Mutations in a nanobody designed against the TrpR-related protein YerC/YecD

The chemical problem at this site was to cover exposed aromatic and aliphatic side chains while accommodating the positive charges and hydrogen-bonding groups among them. The target was the TrpR-related protein YerC/YecD from unclassified Bacillota, possibly one domain of it, and the binder was a 120-residue nanobody. All structures and effects on binding were computed, not measured.

Target sequence: MDDKYLMLYEAFLTCESQDEIRVFLEDVCTYKEIEAMADRLWVARLLSAGYTYEHIEKMTSISSATISRVNRCLIKGNGGYRNVLEKSGTK

Starting nanobody: QVQLQESGGGLVQAGGSLRLSCAASGSLAAYKTVGWYRQAPGKQRELVAAILDGRFTNYANSVKGRFTISRDNAANTVYLQMNSLKPEDTAVYYCNVNRPLGGGIIDDYWGQGTQVTVSS

This is the structural model for those sequences.
Amino acid sequence: MDDKYLMLYEAFLTCESQDEIRVFLEDVCTYKEIEAMADRLWVARLLSAGYTYEHIEKMTSISSATISRVNRCLIKGNGGYRNVLEKSGTK
Amino acid sequence: QVQLQESGGGLVQAGGSLRLSCAASGSLAAYKTVGWYRQAPGKQRELVAAILDGRFTNYANSVKGRFTISRDNAANTVYLQMNSLKPEDTAVYYCNVNRPLGGGIIDDYWGQGTQVTVSS
Repeated sequence: MDDKYLMLYEAFLTCESQDEIRVFLEDVCTYKEIEAMADRLWVARLLSAGYTYEHIEKMTSISSATISRVNRCLIKGNGGYRNVLEKSGTK
Repeated sequence: QVQLQESGGGLVQAGGSLRLSCAASGSLAAYKTVGWYRQAPGKQRELVAAILDGRFTNYANSVKGRFTISRDNAANTVYLQMNSLKPEDTAVYYCNVNRPLGGGIIDDYWGQGTQVTVSS
């Protein structure tokens, strides 16, 4: 019996464009859930670029609690943020 | 050091438009993050719009769809196009540029501000 989480991961791998990802997320998630995920990724990117918590709060209005949680995942997480940021990267 | 000079503020009727400009005395291209903030009387300064890390735009919810931030590195200028203005947009608008220098140090500069007043 396939794990429901594996089915979810496979569904993302089936999407072949940003538009397909957007439509899938809009069906599966609430607006607030999508916004929270986008906020966390922005925080991860800004932390990786060398910005401080104070400047990130100022520039994004995202709470220090969220910034701290993202930072812990960057440093001691599973590498998900680092992998995505490296691949989607900067030039 | 970079000095920032805002212009384009003024008095405008509700529903009107203004374009703010922020001229930088040095190379704006060195600053990956630029933004506009505003402060109404008796309130804290708040984010209006920013271009983050040279790529991503972020807008306060109250201005989404009405305001547009842009930058022109050749002209050393940051812009804020403000459409469909409301009395609640009345504030002093400040330009900001910043960049990380490493080691937790942020190179961070502010302009003097320009007044925007929206009459009902």

Numbering ran sequentially along each chain and followed no antibody scheme. The target presented W42, R45, L46, A49, H55, K58 and M59 on helices, and G50, Y51, T52 and T60 in loops. Every mutation was made in the nanobody and compared with the parent, the best design up to that trial.

Trial 1. The L52Y/F56L variant was predicted to be a worse binder than the parent. In CDR2, L52 had packed against target W42 and M59, and F56 against target W42 and R45. The variant could not be placed reliably on the target. Enlarging one neighbor of the tryptophan while removing the ring from another may have spoiled the fit.

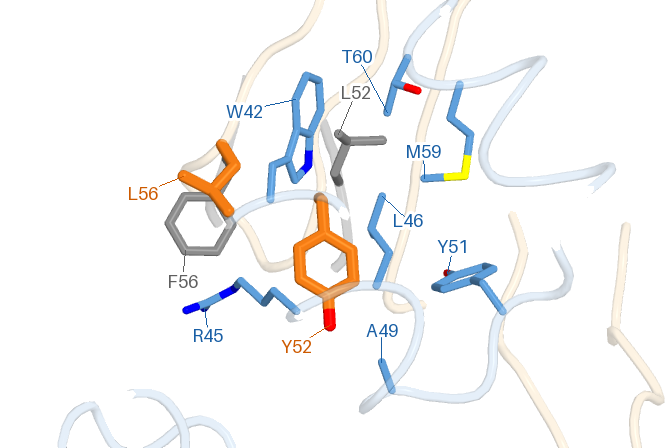
L52Y and F56L near target W42, R45 and M59, with old side chains in gray, new ones in orange and target residues in blue. Here and below, any dashes link polar atoms that lie close in one sampled model; the text counts only contacts that most of the models share.

Trial 2. The D53T/F56G variant probably bound less strongly, according to the model. In CDR2, D53 had formed a salt bridge with target R45, while F56 lay against that arginine and W42. No dependable pose emerged, plausibly because threonine lacked the charge and glycine the packing surface.

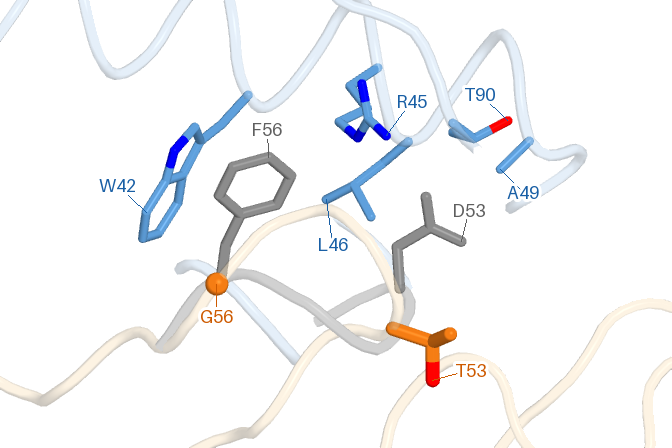
D53T and F56G, overlaid on the parent's pose, near target W42 and R45.

Trial 3. Introduced into the parent, G104Q produced a predicted loss in binding. This CDR3 glycine had only grazed target T52, and the variant's position was uncertain. So slight a contact explained little, although the loop may have needed glycine's small size or backbone freedom.

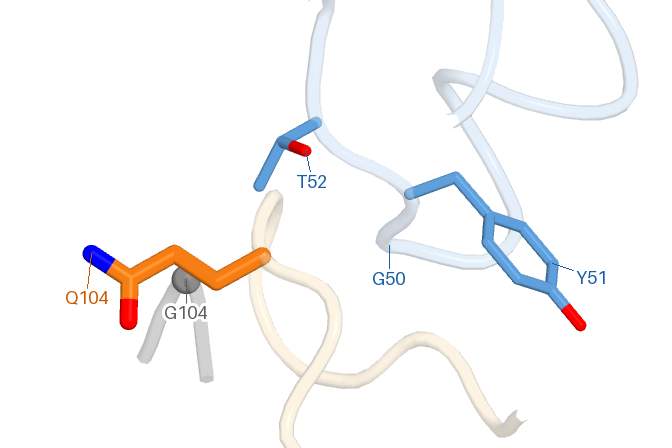
G104Q, overlaid on the parent's pose, near target G50, Y51 and T52.

Trial 4. L52I/D53Y/N96Y was evaluated for its effect on binding, and the prediction was unfavorable. The mutations reshaped the CDR2 side chain against target W42 and M59, removed the charge paired with target R45, and enlarged a CDR3 residue that had no stable target contact. No reliable complex resulted, and the three effects could not be separated.

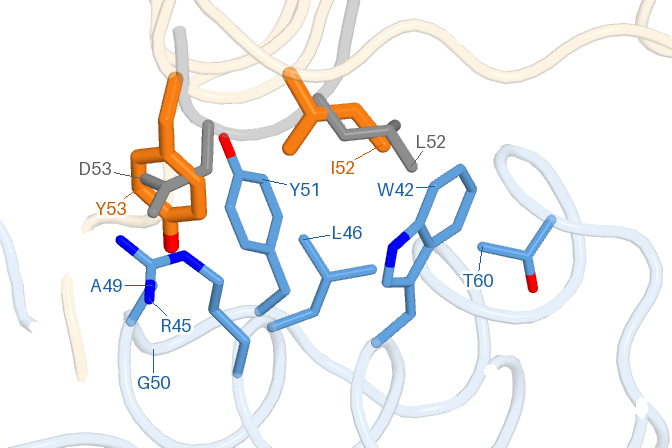
D53Y and L52I, overlaid on the parent's pose, near target W42, R45 and L46.

Trial 5. With A50Y, predicted binding became far stronger. The CDR2 alanine had scarcely reached target M59. Tyrosine packed against target W42 and M59 and hydrogen-bonded to W42 and the M59 backbone, suggesting that it filled vacant space while satisfying polar groups. Nearby, binder L52 shifted from target M59 to R45, and binder K32 gained target A49 and Y51. Packing of binder T33 on target Y51 and binder Y37 on target K58 was lost. The variant became the parent.

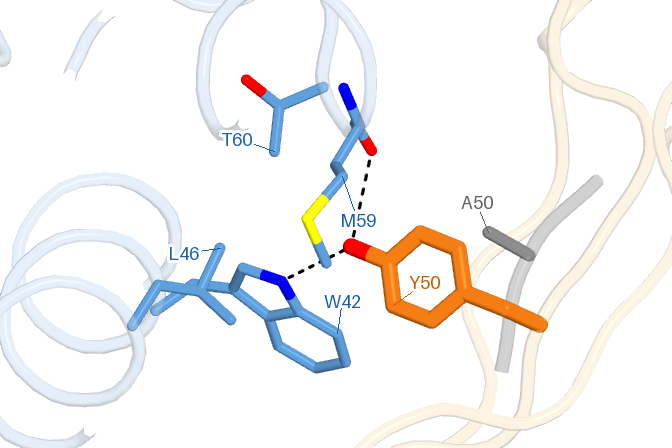
A50Y near target W42, L46, M59 and T60.

Trial 6. The D53Y/N98P variant was predicted to be a far worse binder than the parent. D53 had paired with target R45, and N98 in CDR3 had packed against and hydrogen-bonded to target Y51. The model found no convincing pose. Tyrosine could not replace the charge, and proline could not donate a hydrogen bond and may have distorted the loop.

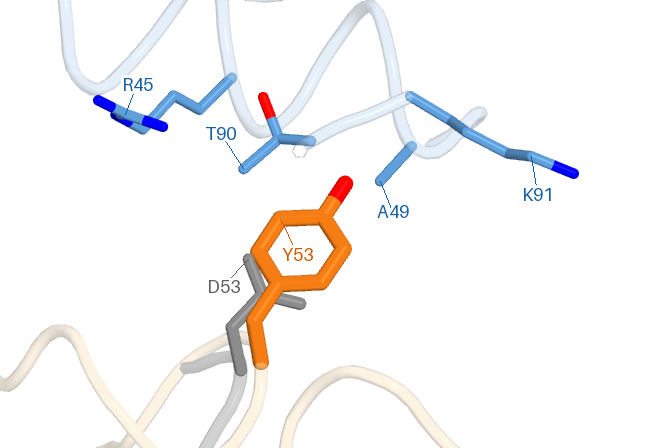
D53Y near target R45, A49, T90 and K91.

Trial 7. The T33G/I106T variant was expected to bind much less strongly. In CDR1, glycine still hydrogen-bonded to target Y51, through its backbone, but gave up threonine's packing on target M59. In CDR3, T106 kept target H55 but lost Y51. Despite new contacts elsewhere, the salt bridge from binder D53 and the bond from binder Y50 to the target M59 backbone disappeared. The smaller side chains may have let the interface shift.

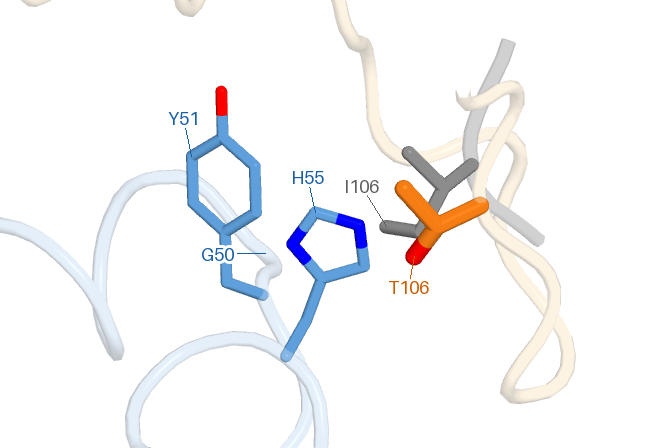
I106T near target G50, Y51 and H55.

Trial 8. Introduced into the parent, D53G/F56H/P100R produced a large predicted loss in binding. Besides altering two CDR2 partners of target R45, it replaced the CDR3 proline that had rested on target A49, G50 and Y51. The variant had no well-defined pose. Removing an acid and adding an arginine may have suited this basic site poorly.

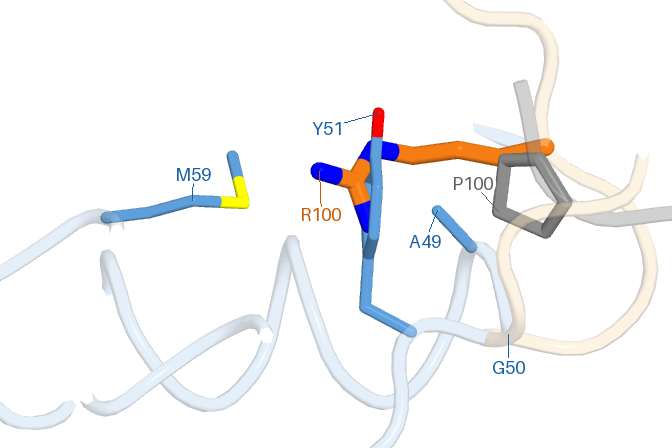
P100R, overlaid on the parent's pose, near target A49, G50, Y51 and M59.

Trial 9. For D53S/P100N, the computed effect on binding was strongly unfavorable. Serine could not reproduce the salt bridge to target R45, and asparagine offered a flexible, polar replacement for the ring against target A49, G50 and Y51. The complex was again uncertain, and either mutation could have been responsible.

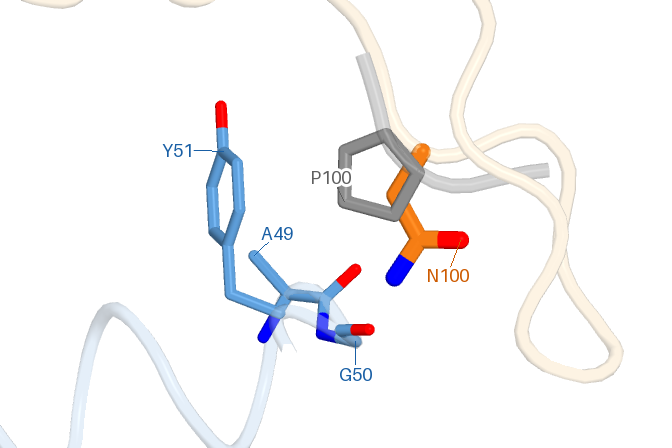
P100N, overlaid on the parent's pose, near target A49, G50 and Y51.

Trial 10. When it came to I105R/I106L in CDR3, predicted binding improved. Position 105 made no lasting target contact before or after, and leucine packed against target Y51 and H55 as isoleucine had. The contacts therefore did not explain the gain. Both mutations were carried forward.

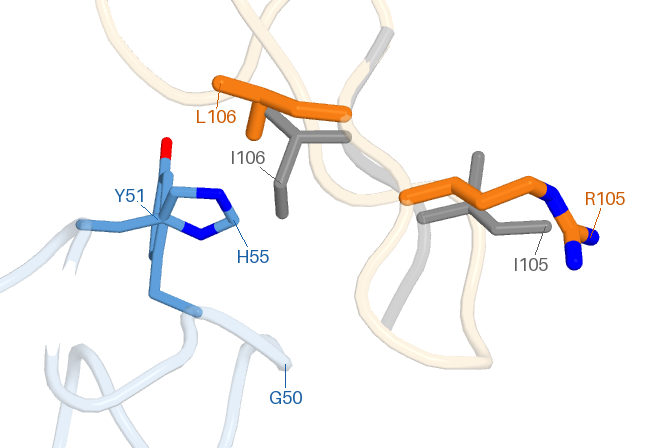
I106L and I105R near target G50, Y51 and H55.

Trial 11. The T33V variant was predicted to be about as good a binder as the parent. Threonine had hydrogen-bonded to target Y51 and packed on M59, whereas the similarly shaped valine only brushed both. Binder N98 also stopped packing on target Y51. The hydroxyl thus appeared dispensable, but the parent was retained.

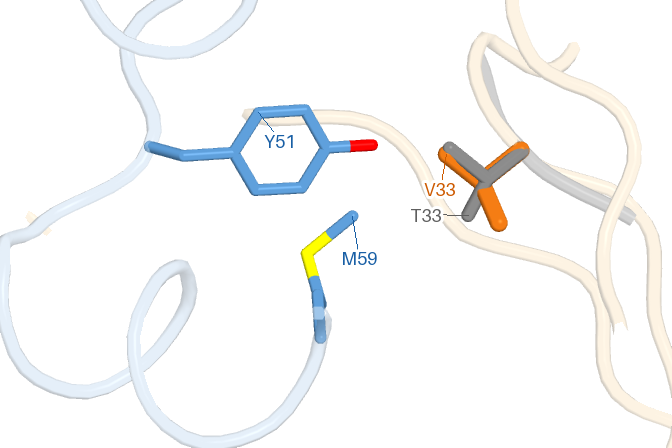
T33V near target Y51 and M59.

Trial 12. The Y50A variant was expected to bind far less strongly. Alanine made no persistent target contact, forfeiting the tyrosine's packing and hydrogen bonds with target W42 and M59. This single reversion confirmed the importance of Y50 in the model, without separating its ring from its hydroxyl.

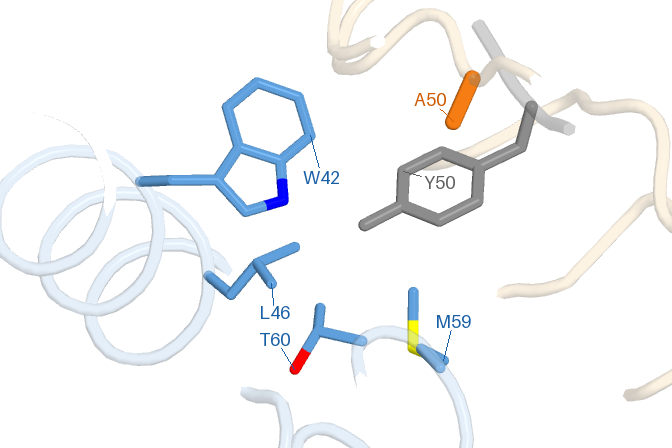
Y50A near target W42, L46, M59 and T60.

Trial 13. Introduced into the parent, K32N/N58F/P100V produced a large predicted loss in binding. N32 in CDR1 and V100 in CDR3 each lost target A49 while keeping their other partners. In CDR2, F58 kept target W42 and reached T60, but lacked asparagine's hydrogen bond to the M59 backbone. Binder R55 also approached target R45, a potentially repulsive pairing. No single cause was isolated.

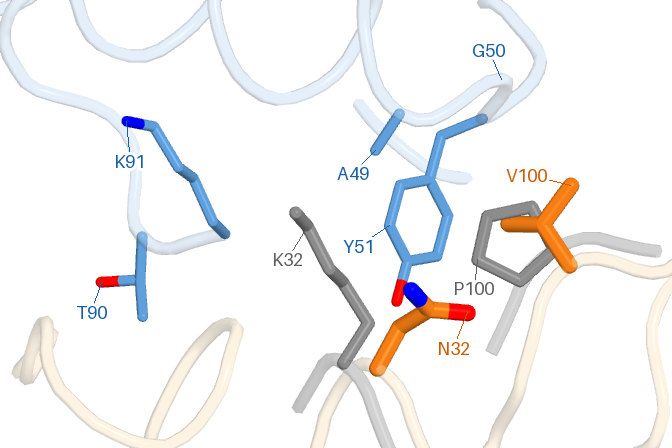
P100V and K32N near target A49, G50 and Y51.

Trial 14. K32T/T33V/F56Y was evaluated, and the predicted effect on binding was favorable. T32 kept target Y51 but lost A49, V33 packed on target M59 without bonding to Y51, and Y56 kept target W42 but lost R45. Binder N58 also lost its bond to the target M59 backbone. These losses did not explain the gain. Since T33V alone had been neutral, the benefit presumably involved the other mutations or the combination. All three were carried forward.

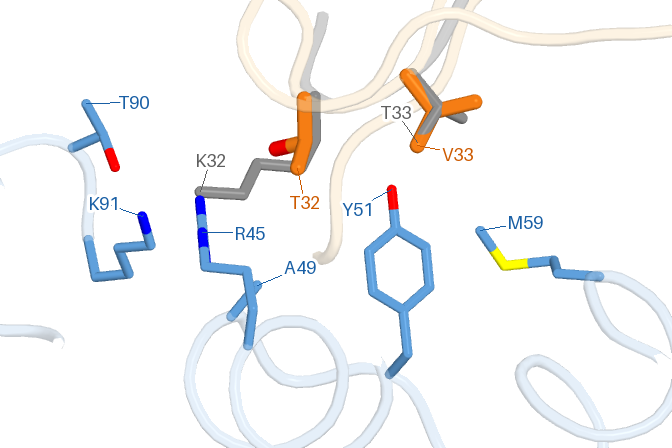
K32T and T33V near target A49, Y51 and M59.

Trial 15. With T32N/Y50G/Y56S, predicted binding became far weaker. N32 still packed on target Y51, and S56 touched target W42 and hydrogen-bonded to R45, but G50 lost the tyrosine's hold on target W42 and M59. Among other rearrangements, the salt bridge from binder D53 broke and binder R55 neared target R45. Given trial 12, removing Y50 was probably a major cause.

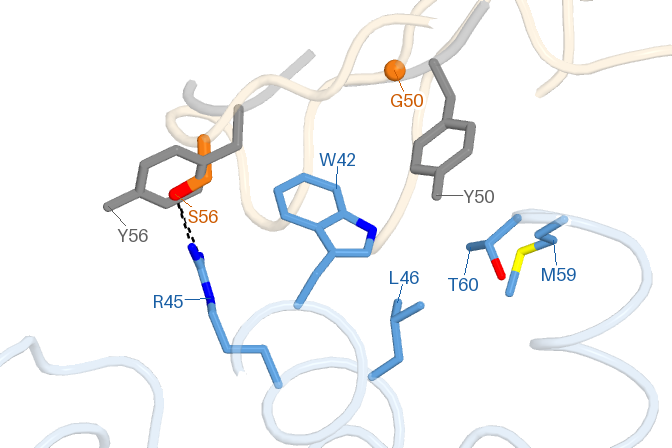
Y50G and Y56S near target W42, R45 and M59.

Trial 16. The Y50R/Y56D/P100I variant was predicted to be a much worse binder than the parent. Both tyrosines against target W42 became charged residues, and the proline against target A49, G50 and Y51 was replaced. No trustworthy pose was obtained, perhaps because charges were costly to bury against the tryptophan.

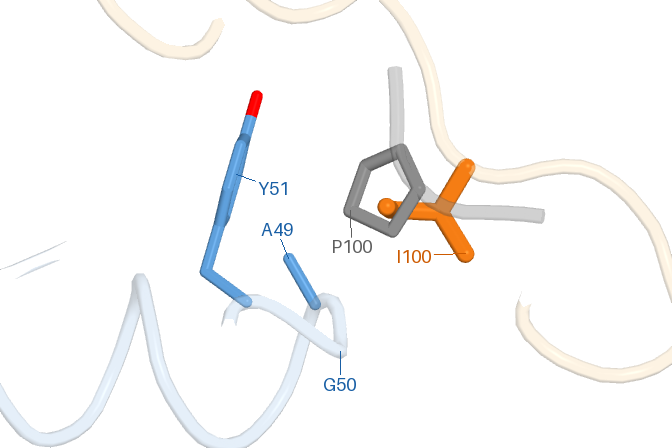
P100I, overlaid on the parent's pose, near target A49, G50 and Y51.

Trial 17. The D53N/L106I variant probably bound far less strongly, by the model's estimate. I106 retained target Y51 and H55, whereas N53, similar to aspartate in shape but uncharged, made only glancing contact with target R45. The lost salt bridge was the likelier cause, although reversing part of trial 10 may have contributed.

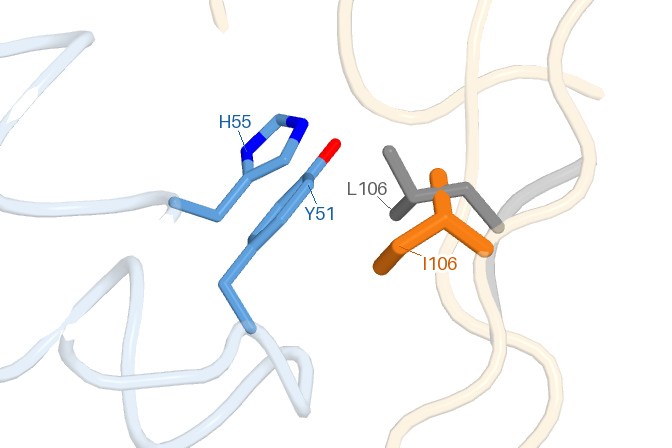
L106I near target Y51 and H55.

Trial 18. Introduced into the parent, D53N/P100F produced a large predicted loss in binding. N53 packed on target T90 instead of pairing with R45. F100 kept target G50 and Y51 but exchanged A49 for T52, and binder L106 lost target Y51. The bulkier ring may have displaced its neighbor, compounding the missing charge.

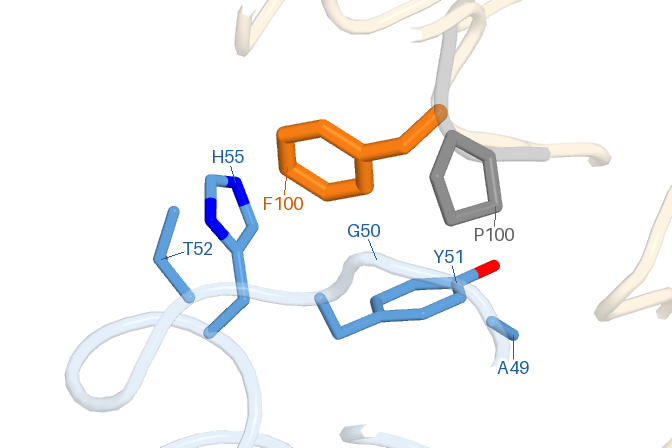
P100F near target A49, G50, Y51, T52 and H55.

Trial 19. For N58M/N98Y/L106V, the computed effect on binding was unfavorable. M58 packed on target W42 as asparagine had. Y98 packed on target Y51 and H55, with its hydrogen bond moving from Y51 to H55, while the shorter V106 lost both residues. The new ring apparently did not compensate for what was given up.

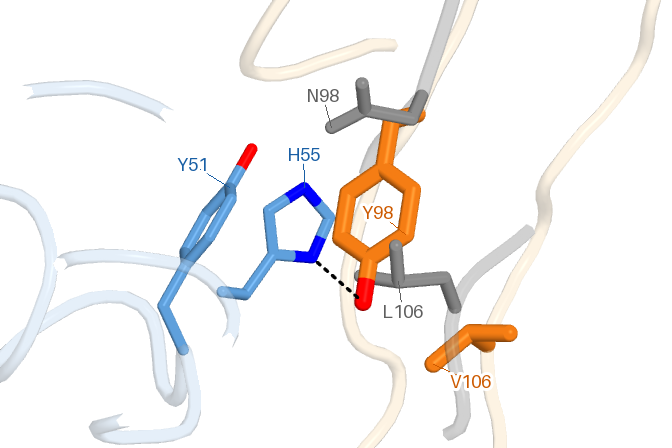
N98Y and L106V near target Y51 and H55.

The best design was that of trial 14, carrying K32T, T33V, A50Y, F56Y, I105R and I106L. It had a confidently modelled interface and was predicted to bind far better than the starting nanobody.

Final nanobody: QVQLQESGGGLVQAGGSLRLSCAASGSLAAYTVVGWYRQAPGKQRELVAYILDGRYTNYANSVKGRFTISRDNAANTVYLQMNSLKPEDTAVYYCNVNRPLGGGRLDDYWGQGTQVTVSS

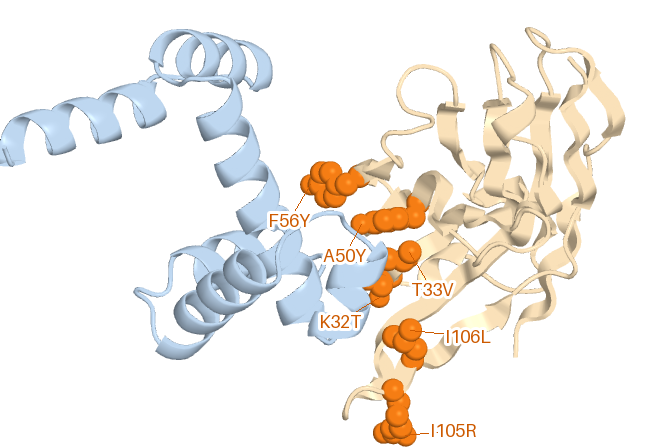
The final complex, with the target in pale blue, the binder in pale orange and side chains differing from the start as orange spheres.

The predictions most clearly favored tyrosine at binder position 50, packing against and hydrogen-bonding to target W42 and M59. Around it, they favored L52 against target W42, R45 and L46, tyrosine or phenylalanine at 56 and asparagine at 58 against target W42, and a small branched residue at 33 that joined framework L47 on target M59. They also favored aspartate at 53 opposite target R45: every variant that replaced it fared worse, although each carried other mutations.

Around target Y51, the predictions favored T32, a hydrogen bond from N98, compact proline at 100, and leucine at 106 reaching target H55, with the support again coming from combined mutations. Glycine was preferred to glutamine at 104. The changes to avoid were shrinking position 50 or 106, neutralizing position 53, replacing P100 and, more tentatively, placing charged side chains against target W42.